The target is a ricin B lectin domain-containing protein from Actinoplanes ferrugineus.

Target sequence: MATNNAYRITITPGTGGGSTTDLAGTYRITNANSGLPLTPLNAGTAWGTAAVQATGGSSAQVWTLAPAGNGQYKIVNQLSGLVLGIQNASTSAGAAALVWGDTGTTDHLWTATADGAGHYKIWNAGSGLLLGVANMSTAAGAQVLQWSDTGTADHLWTLTKV

Starting nanobody binder, numbered sequentially along the chain: EVQLVESGGGLVQPGGSLRLSCTASGMISIILQMGWYRQAPGNQRELAATINSGGRTIYADSVKGRFTISRDKNTVYLQMNSLKPEDTAVYYCHLAVSSGGPGPTQYWGQGTQVTVSS

In silico complex, binder last:
């Protein structure tokens, strides 16, 4: 397990929409560094299609965070029905993110922790590593992968309800 | 070695201002991001503000509208206005650089104390 970042939930009495951290729902998942959404490469629907950041506005860029118990989620692509995972269920930094058929392996399970700036870190349960973009690229088509927490904005994601 | 030297911390009354600076020196590869994290006693280190190589900024919700981050080459600044007691913390400079691999390398400063107290 990588360094455990304490998840902070502040419950504030009063008006103004103090919501719980239940993230079940359907979202575009946008990288805070690039402004680009998480997308299977070329809107591909095959098992093993690489996850990238890319322009466009199709159902391939829409993902459902489906509760999977213990505060974990499967991240399900709306176009293909496949789940976000890590190539070969690797626990290594730099391993590619991709979509796959749900095999019940822990690389298909994710948690999210709020960063206090309107974003989430998205942690892989299999590796303890963060969903990020290779070398903080801002380019469309850049590879999404898992990496250790370097405090960089490519590890931060905005969840925008669809 | 890469070194980060912070300055500009101190004691200030509520509503006051401080300007933090941090200069990165040594053998620095391509800078991908600089920023400021802060840690109050008993808390975990948390993001205050970051700026990437393209100038995109991120601010913690608790500081938006009061803090402004900027960068000039290897030096990052944090202008802190309308300071509140809850801004009291050690502020750490953060640097992320290209590693030649798929992810960045990061460095941290020693920290500079900011105390907002009447």
């Amino acid at each position: 397990m990588a360094t455990n970042n304490a998840y902070r939930i502040t419950i504030t009495p009063g008006t103004g929409g103090g919501s719980t951290t239940d993230l079940a729902g359907t979202y575009r998942i946008t990288n805070a560094n690039s402004g680009l959404p998480l997308t299977p490469l070329n809107a591909g629907t095959a098992w093993g299609t690489a996850a990238v950041q890319a322009t466009g506005g199709s159902s391939a860029q829409v993902w459902t965070l489906a509760p999977a118990g213990n505060g974990q989620y499967k991240i399900v692509n709306q176009l293909s029905g496949l789940v976000l995972g890590i190539q070969n269920a690797s626990t290594s930094a730099g391993a590619a993110a991709l979509v796959w058929g749900d095999t019940g392996t822990t690389d298909h399970l994710w948690t999210a922790t709020a960063d206090g700036a309107g974003h989430y870190k998205i942690w892989n349960a299999g590796s303890g590593l963060l969903l990020g973009v290779a070398n903080m690229s801002t380019a469309a088509g850049a590879q999404v992968l898992q990496w250790s927490d370097t405090g960089t904005a490519d590890h931060l994601w905005t969840l925008t309800k669809v | 070695e890469v070194q980060l030297v912070e300055s500009g911390g101190g004691l200030v009354q509520p509503g006051g201002s401080l300007r933090l600076s941090c200069t990165a020196s040594g053998m620095i590869s391509i800078i991908l991001q600089m920023g400021w994290y802060r840690q109050a006693p008993g808390n975990q280190r948390e993001l205050a503000a970051t700026i990437n190589s393209g100038g995109r900024t991120i601010y913690a919700d608790s500081v938006k509208g009061r803090f402004t981050i900027s960068r000039d080459k290897n030096t990052v600044y944090l202008q802190m206005n309308s300071l509140k007691p809850e801004d009291t913390a050690v502020y750490y400079c953060h640097l992320a650089v290209s590693s030649g691999g798929p992810g960045p390398t990061q460095y941290w400063g020693q920290g500079t104390q900011v105390t907002v107290s009447s």

Every structure and binding outcome here is computed rather than measured.

The first variant combines H94Y and P102R in the binder's CDR3. H94 hydrogen-bonds to the backbone of target T150 and touches G151, while P102 pairs backbones with target N135 and rests against W147. Together the edits are expected to lower affinity sharply. The binder can no longer be placed reliably, perhaps because larger side chains disturb those backbone bonds. The starting design remains the template, the best so far and the basis for further edits.

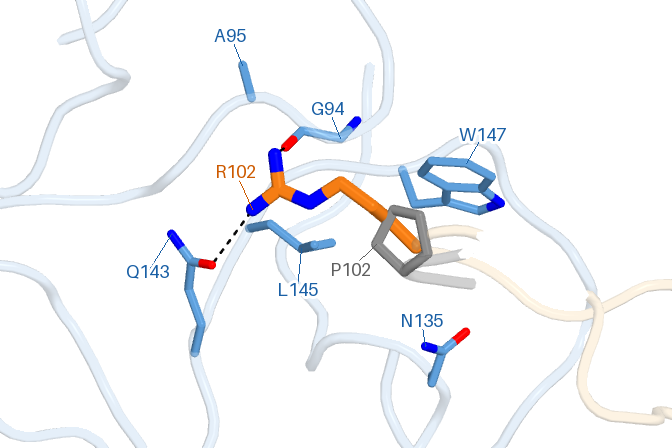
Binder edit P102R, with the old side chain gray, the new one orange, and target residues including N135 and W147 blue. Only one of the repeated predictions is pictured each time, with dashes for its possible hydrogen bonds; the text counts only contacts that most of the models share.

Next come N52S in CDR2 and S98Y in CDR3. N52 hydrogen-bonds to target N33, whereas S98 has no steady partner. Predicted target engagement falls far below the template's, and no dependable complex emerges. Serine may be too short to reach N33, but the added tyrosine could equally be responsible.

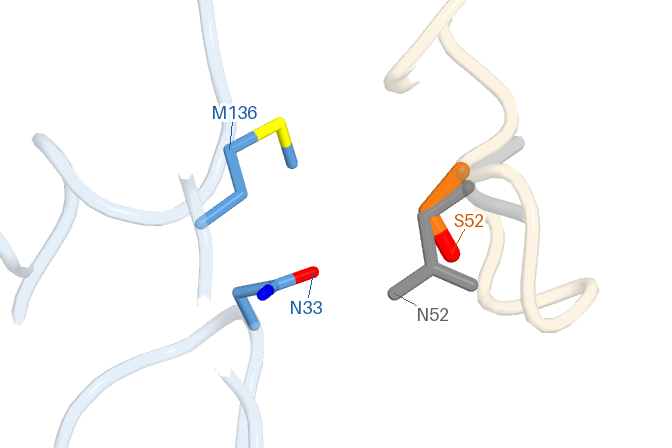
N52S, with target N33 and M136.

H94N alone replaces the histidine that meets target T150 and G151. What this does to predicted binding is weaken it greatly, leaving the binder's position uncertain. Asparagine is polar, but probably cannot reproduce the ring's reach and shape.

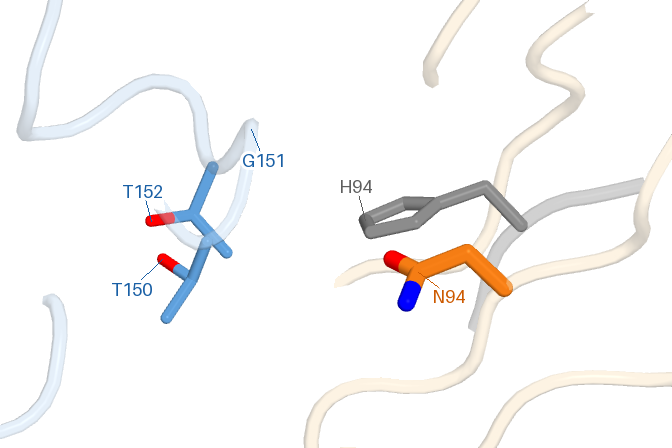
H94N beside target T150, G151 and T152.

G101S adds a small side chain to a CDR3 glycine that only grazes target N135. This edit is expected to raise affinity, and the variant becomes the template. The serine lies against target W147, plausibly covering aromatic surface that glycine leaves open.

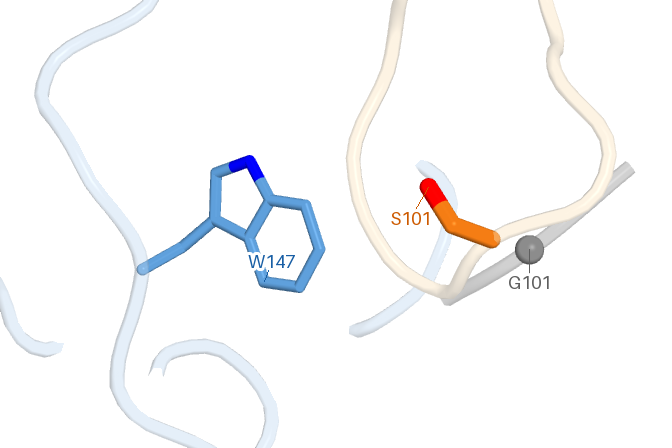
G101S, with target W147.

I58V shortens a CDR2 side chain seated against target H119 and A153, while S101K replaces the serine beside target W147. Modelled engagement is greatly reduced relative to the template, with no trustworthy geometry. Lost hydrophobic contact or a poorly accommodated lysine could each explain it.

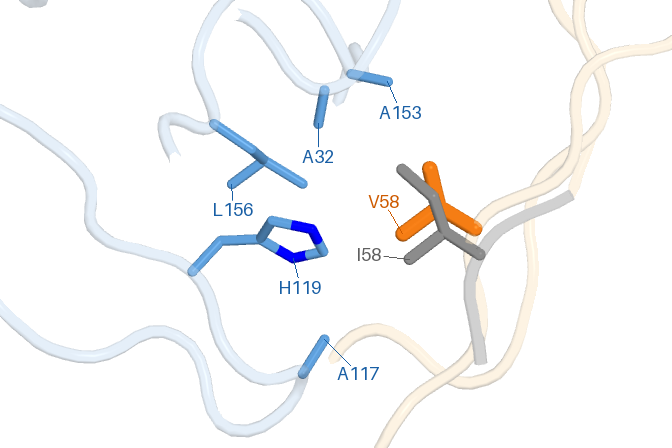
I58V among target residues including H119, A153 and L156.

L32Y changes a CDR1 leucine touching target M136, and Q106V changes a CDR3 glutamine that touches target T150 and hydrogen-bonds to the D149 backbone. What the pair does to predicted binding is strengthen it, so both edits join the template. Y32 keeps M136 and adds packing and a backbone hydrogen bond at target N135; V106 keeps T150 but gives up the D149 bond. Elsewhere, binder R56 gains a bond to the target S34 backbone, and binder Q33 loses contact with M136. The ring's broader coverage may help, though the two edits cannot be separated.

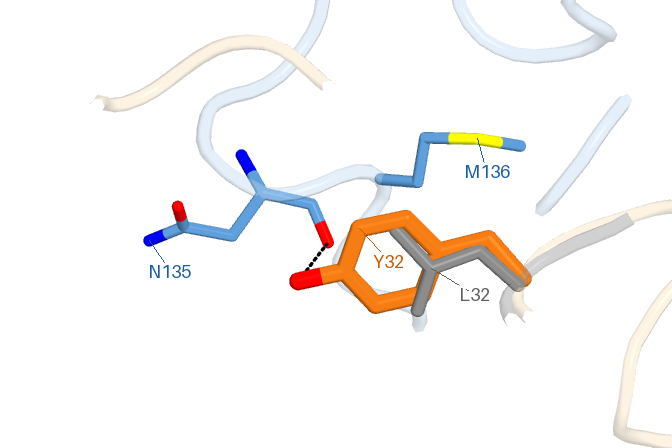
L32Y beside target N135 and M136.

N52E replaces the asparagine that now hydrogen-bonds to both the side chain and backbone of target N33. It is expected to lower affinity severely, and the model finds no reliable arrangement. Glutamate is longer, charged and lacks the amide's hydrogen-bond donor, so it probably cannot preserve that pairing.

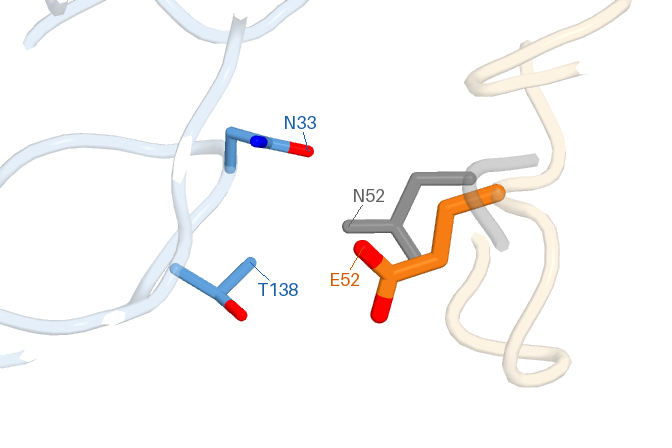
N52E, with target N33 and T138.

R56K and Y59H both lie in CDR2. R56 leans on target N33 and bonds to the N33 and S34 backbones, while Y59 just brushes target A117. Predicted engagement is comparable to the template's, and neither edit is kept. K56 trades the arginine's contacts for one with target A32, H59 remains marginal, and binder Q33 regains target M136. The arginine's hydrogen bonds therefore seem replaceable.

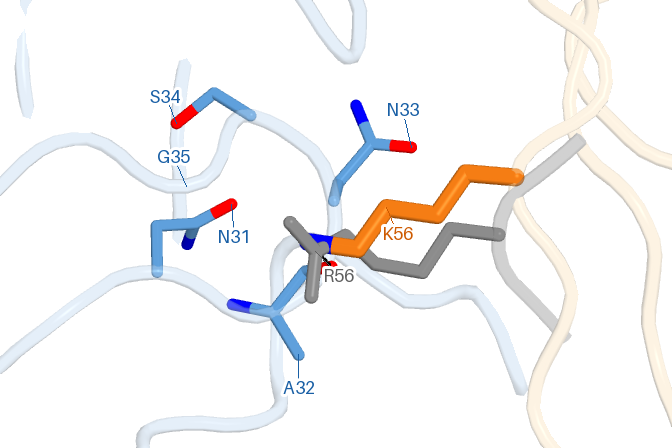
R56K along target residues N31 through G35.

Y59F removes the hydroxyl from the tyrosine skimming target A117. What it does to computed binding is leave it about as is, so the template stands. Phenylalanine is equally peripheral, suggesting that the hydroxyl contributes little.

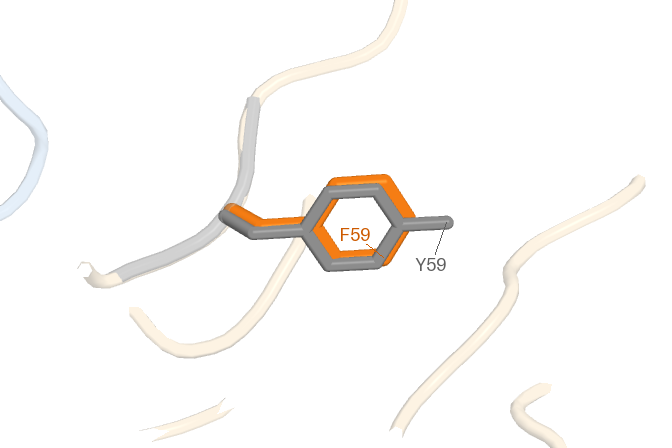
Y59F, with no target residue near enough to draw.

Y32T removes the ring at target N135 and M136, and P104S replaces a CDR3 proline touching target T150. These edits are expected to lower affinity steeply. With no credible placement to inspect, lost aromatic contact and a loosened loop both remain possible causes.

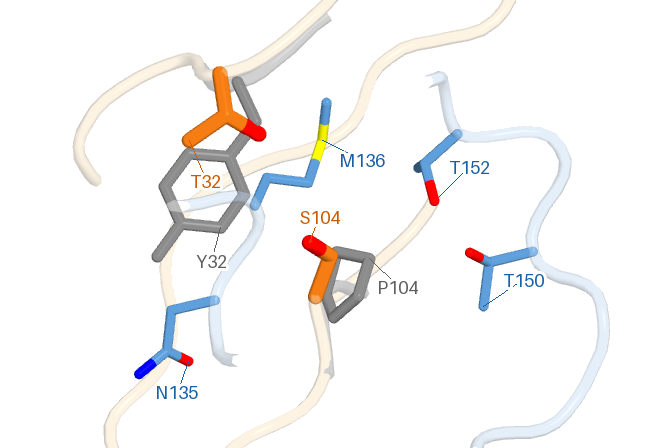
Y32T and P104S, with target N135, M136, T150 and T152.

I58L moves the branch point of the side chain against target H119 and A153. Predicted engagement drops far below the template's, and the complex becomes poorly defined. Since size and hydrophobicity hardly change, this site appears sensitive to shape.

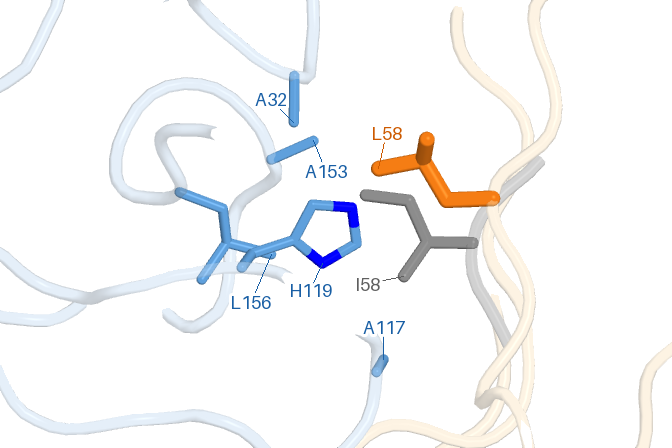
I58L near target A32, H119, A153 and L156.

V106Y puts a large aromatic residue where valine meets target T150. What this does to modelled binding is weaken it drastically. No convincing arrangement results; a position that accepts glutamine and valine may lack room for a rigid ring.

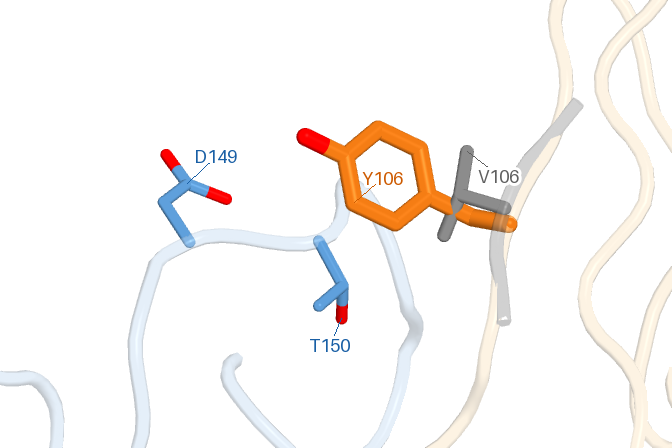
V106Y beside target D149 and T150.

I58F and Y59V alter the isoleucine at target H119 and A153 and its neighbour at the edge of target A117. The pair is expected to lower affinity greatly, with the binder's placement unresolved. A poor fit for phenylalanine would agree with the other edits at 58, although valine at 59 may contribute.

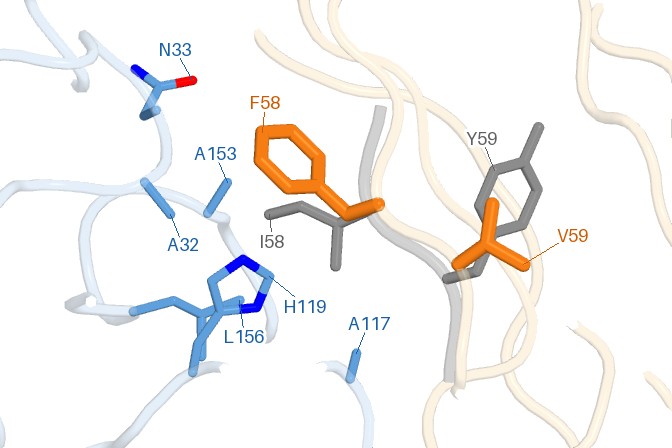
I58F and Y59V, with target residues including A117, H119 and A153.

Y59H returns, now with G103I in CDR3. The old residues make only glancing contact, Y59 with target A117 and G103 with target W147. Predicted engagement improves relative to the template, and both edits are carried forward. H59 stays peripheral, while I103 nestles against target A93, G94 and W147. Binder P102 exchanges target W147 for A134, binder P104 picks up W147, and binder Q33 recovers target M136. Added hydrophobic packing is a plausible explanation, but G103I is never tested alone.

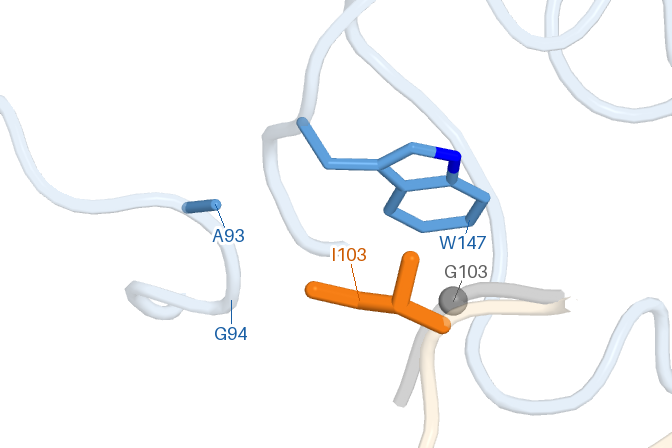
G103I with target A93, G94 and W147, the old binder overlaid on the new pose.

Y32Q replaces the tyrosine, which in this template lies against target N135 and M136 without its earlier hydrogen bond. What the edit does to predicted binding is weaken it substantially. Q32 touches M136 and bonds to the N135 backbone, but the binder shifts: its I103 trades target A93 for L145, and its P104 loses target W147. A hydrogen bond apparently cannot substitute for the ring's role in seating the binder.

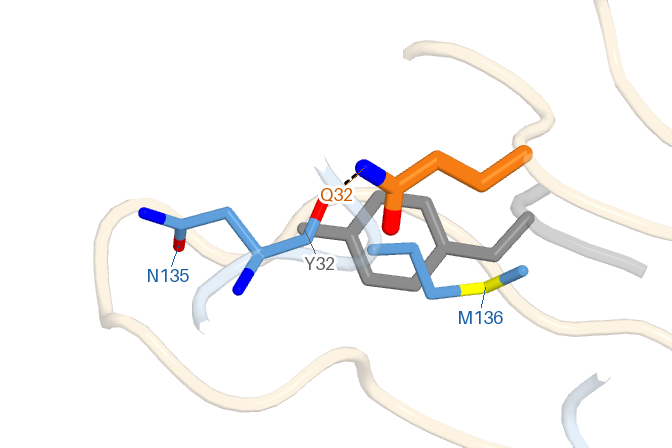
Y32Q beside target N135 and M136.

P104L replaces the proline resting against target W147 and T150. It is expected to lower affinity sharply, and no reliable complex is obtained. Polar serine and hydrophobic leucine both appear in much poorer variants, suggesting that proline's compact ring and backbone restraint matter here.

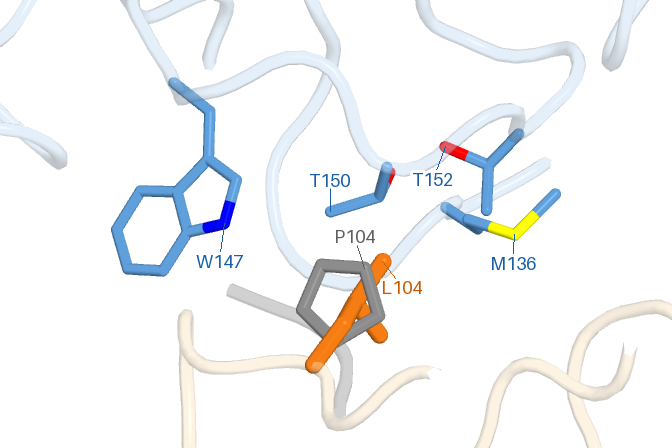
P104L among target M136, W147, T150 and T152.

The best design overall is the template established by Y59H and G103I, which also carries L32Y, G101S and Q106V. It is predicted to bind far better than the start, with moderate confidence in the interface.

Final sequence: EVQLVESGGGLVQPGGSLRLSCTASGMISIIYQMGWYRQAPGNQRELAATINSGGRTIHADSVKGRFTISRDKNTVYLQMNSLKPEDTAVYYCHLAVSSGSPIPTVYWGQGTQVTVSS

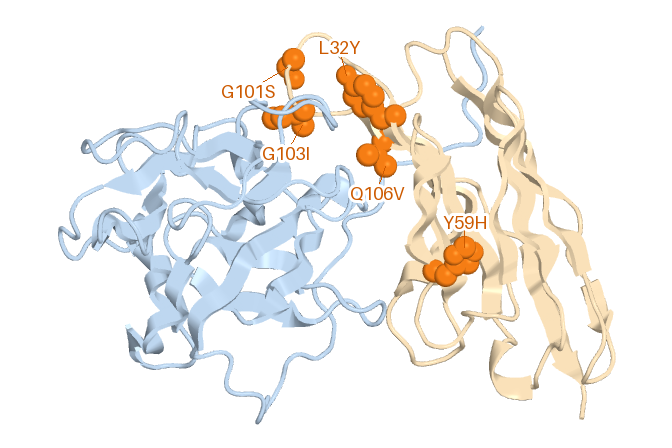
The whole final complex, with the target pale blue, the binder pale orange, and side chains that differ from the start as orange spheres.

The predictions favor close packing around target W147, supplied by small S101, hydrophobic I103 and rigid P104 in the binder, with P102 pairing backbones with target N135. They also favor aromatic Y32 over target N135 and M136, isoleucine specifically at 58 against target H119 and A153, and a modest side chain such as V106 beside target T150.

Polar anchors complete the modelled fit: binder N52 bonds to target N33, while binder H94, Q33 and Y37 engage the target backbone at T150, G151 and A153. In the binder's framework, D61 pairs with target G116 and W108 lies along target Y7 to I9 and I11, though these two, like Q33 and Y37, are untested. Binder positions 56 and 59 seem tolerant of conservative changes.

The predictions argue against reshaping I58, replacing N52, H94 or P104, exchanging Y32 for a smaller polar residue, or placing tyrosine at 106. Long cationic side chains at 101 and 102 are also suspect, although that evidence comes only from paired edits.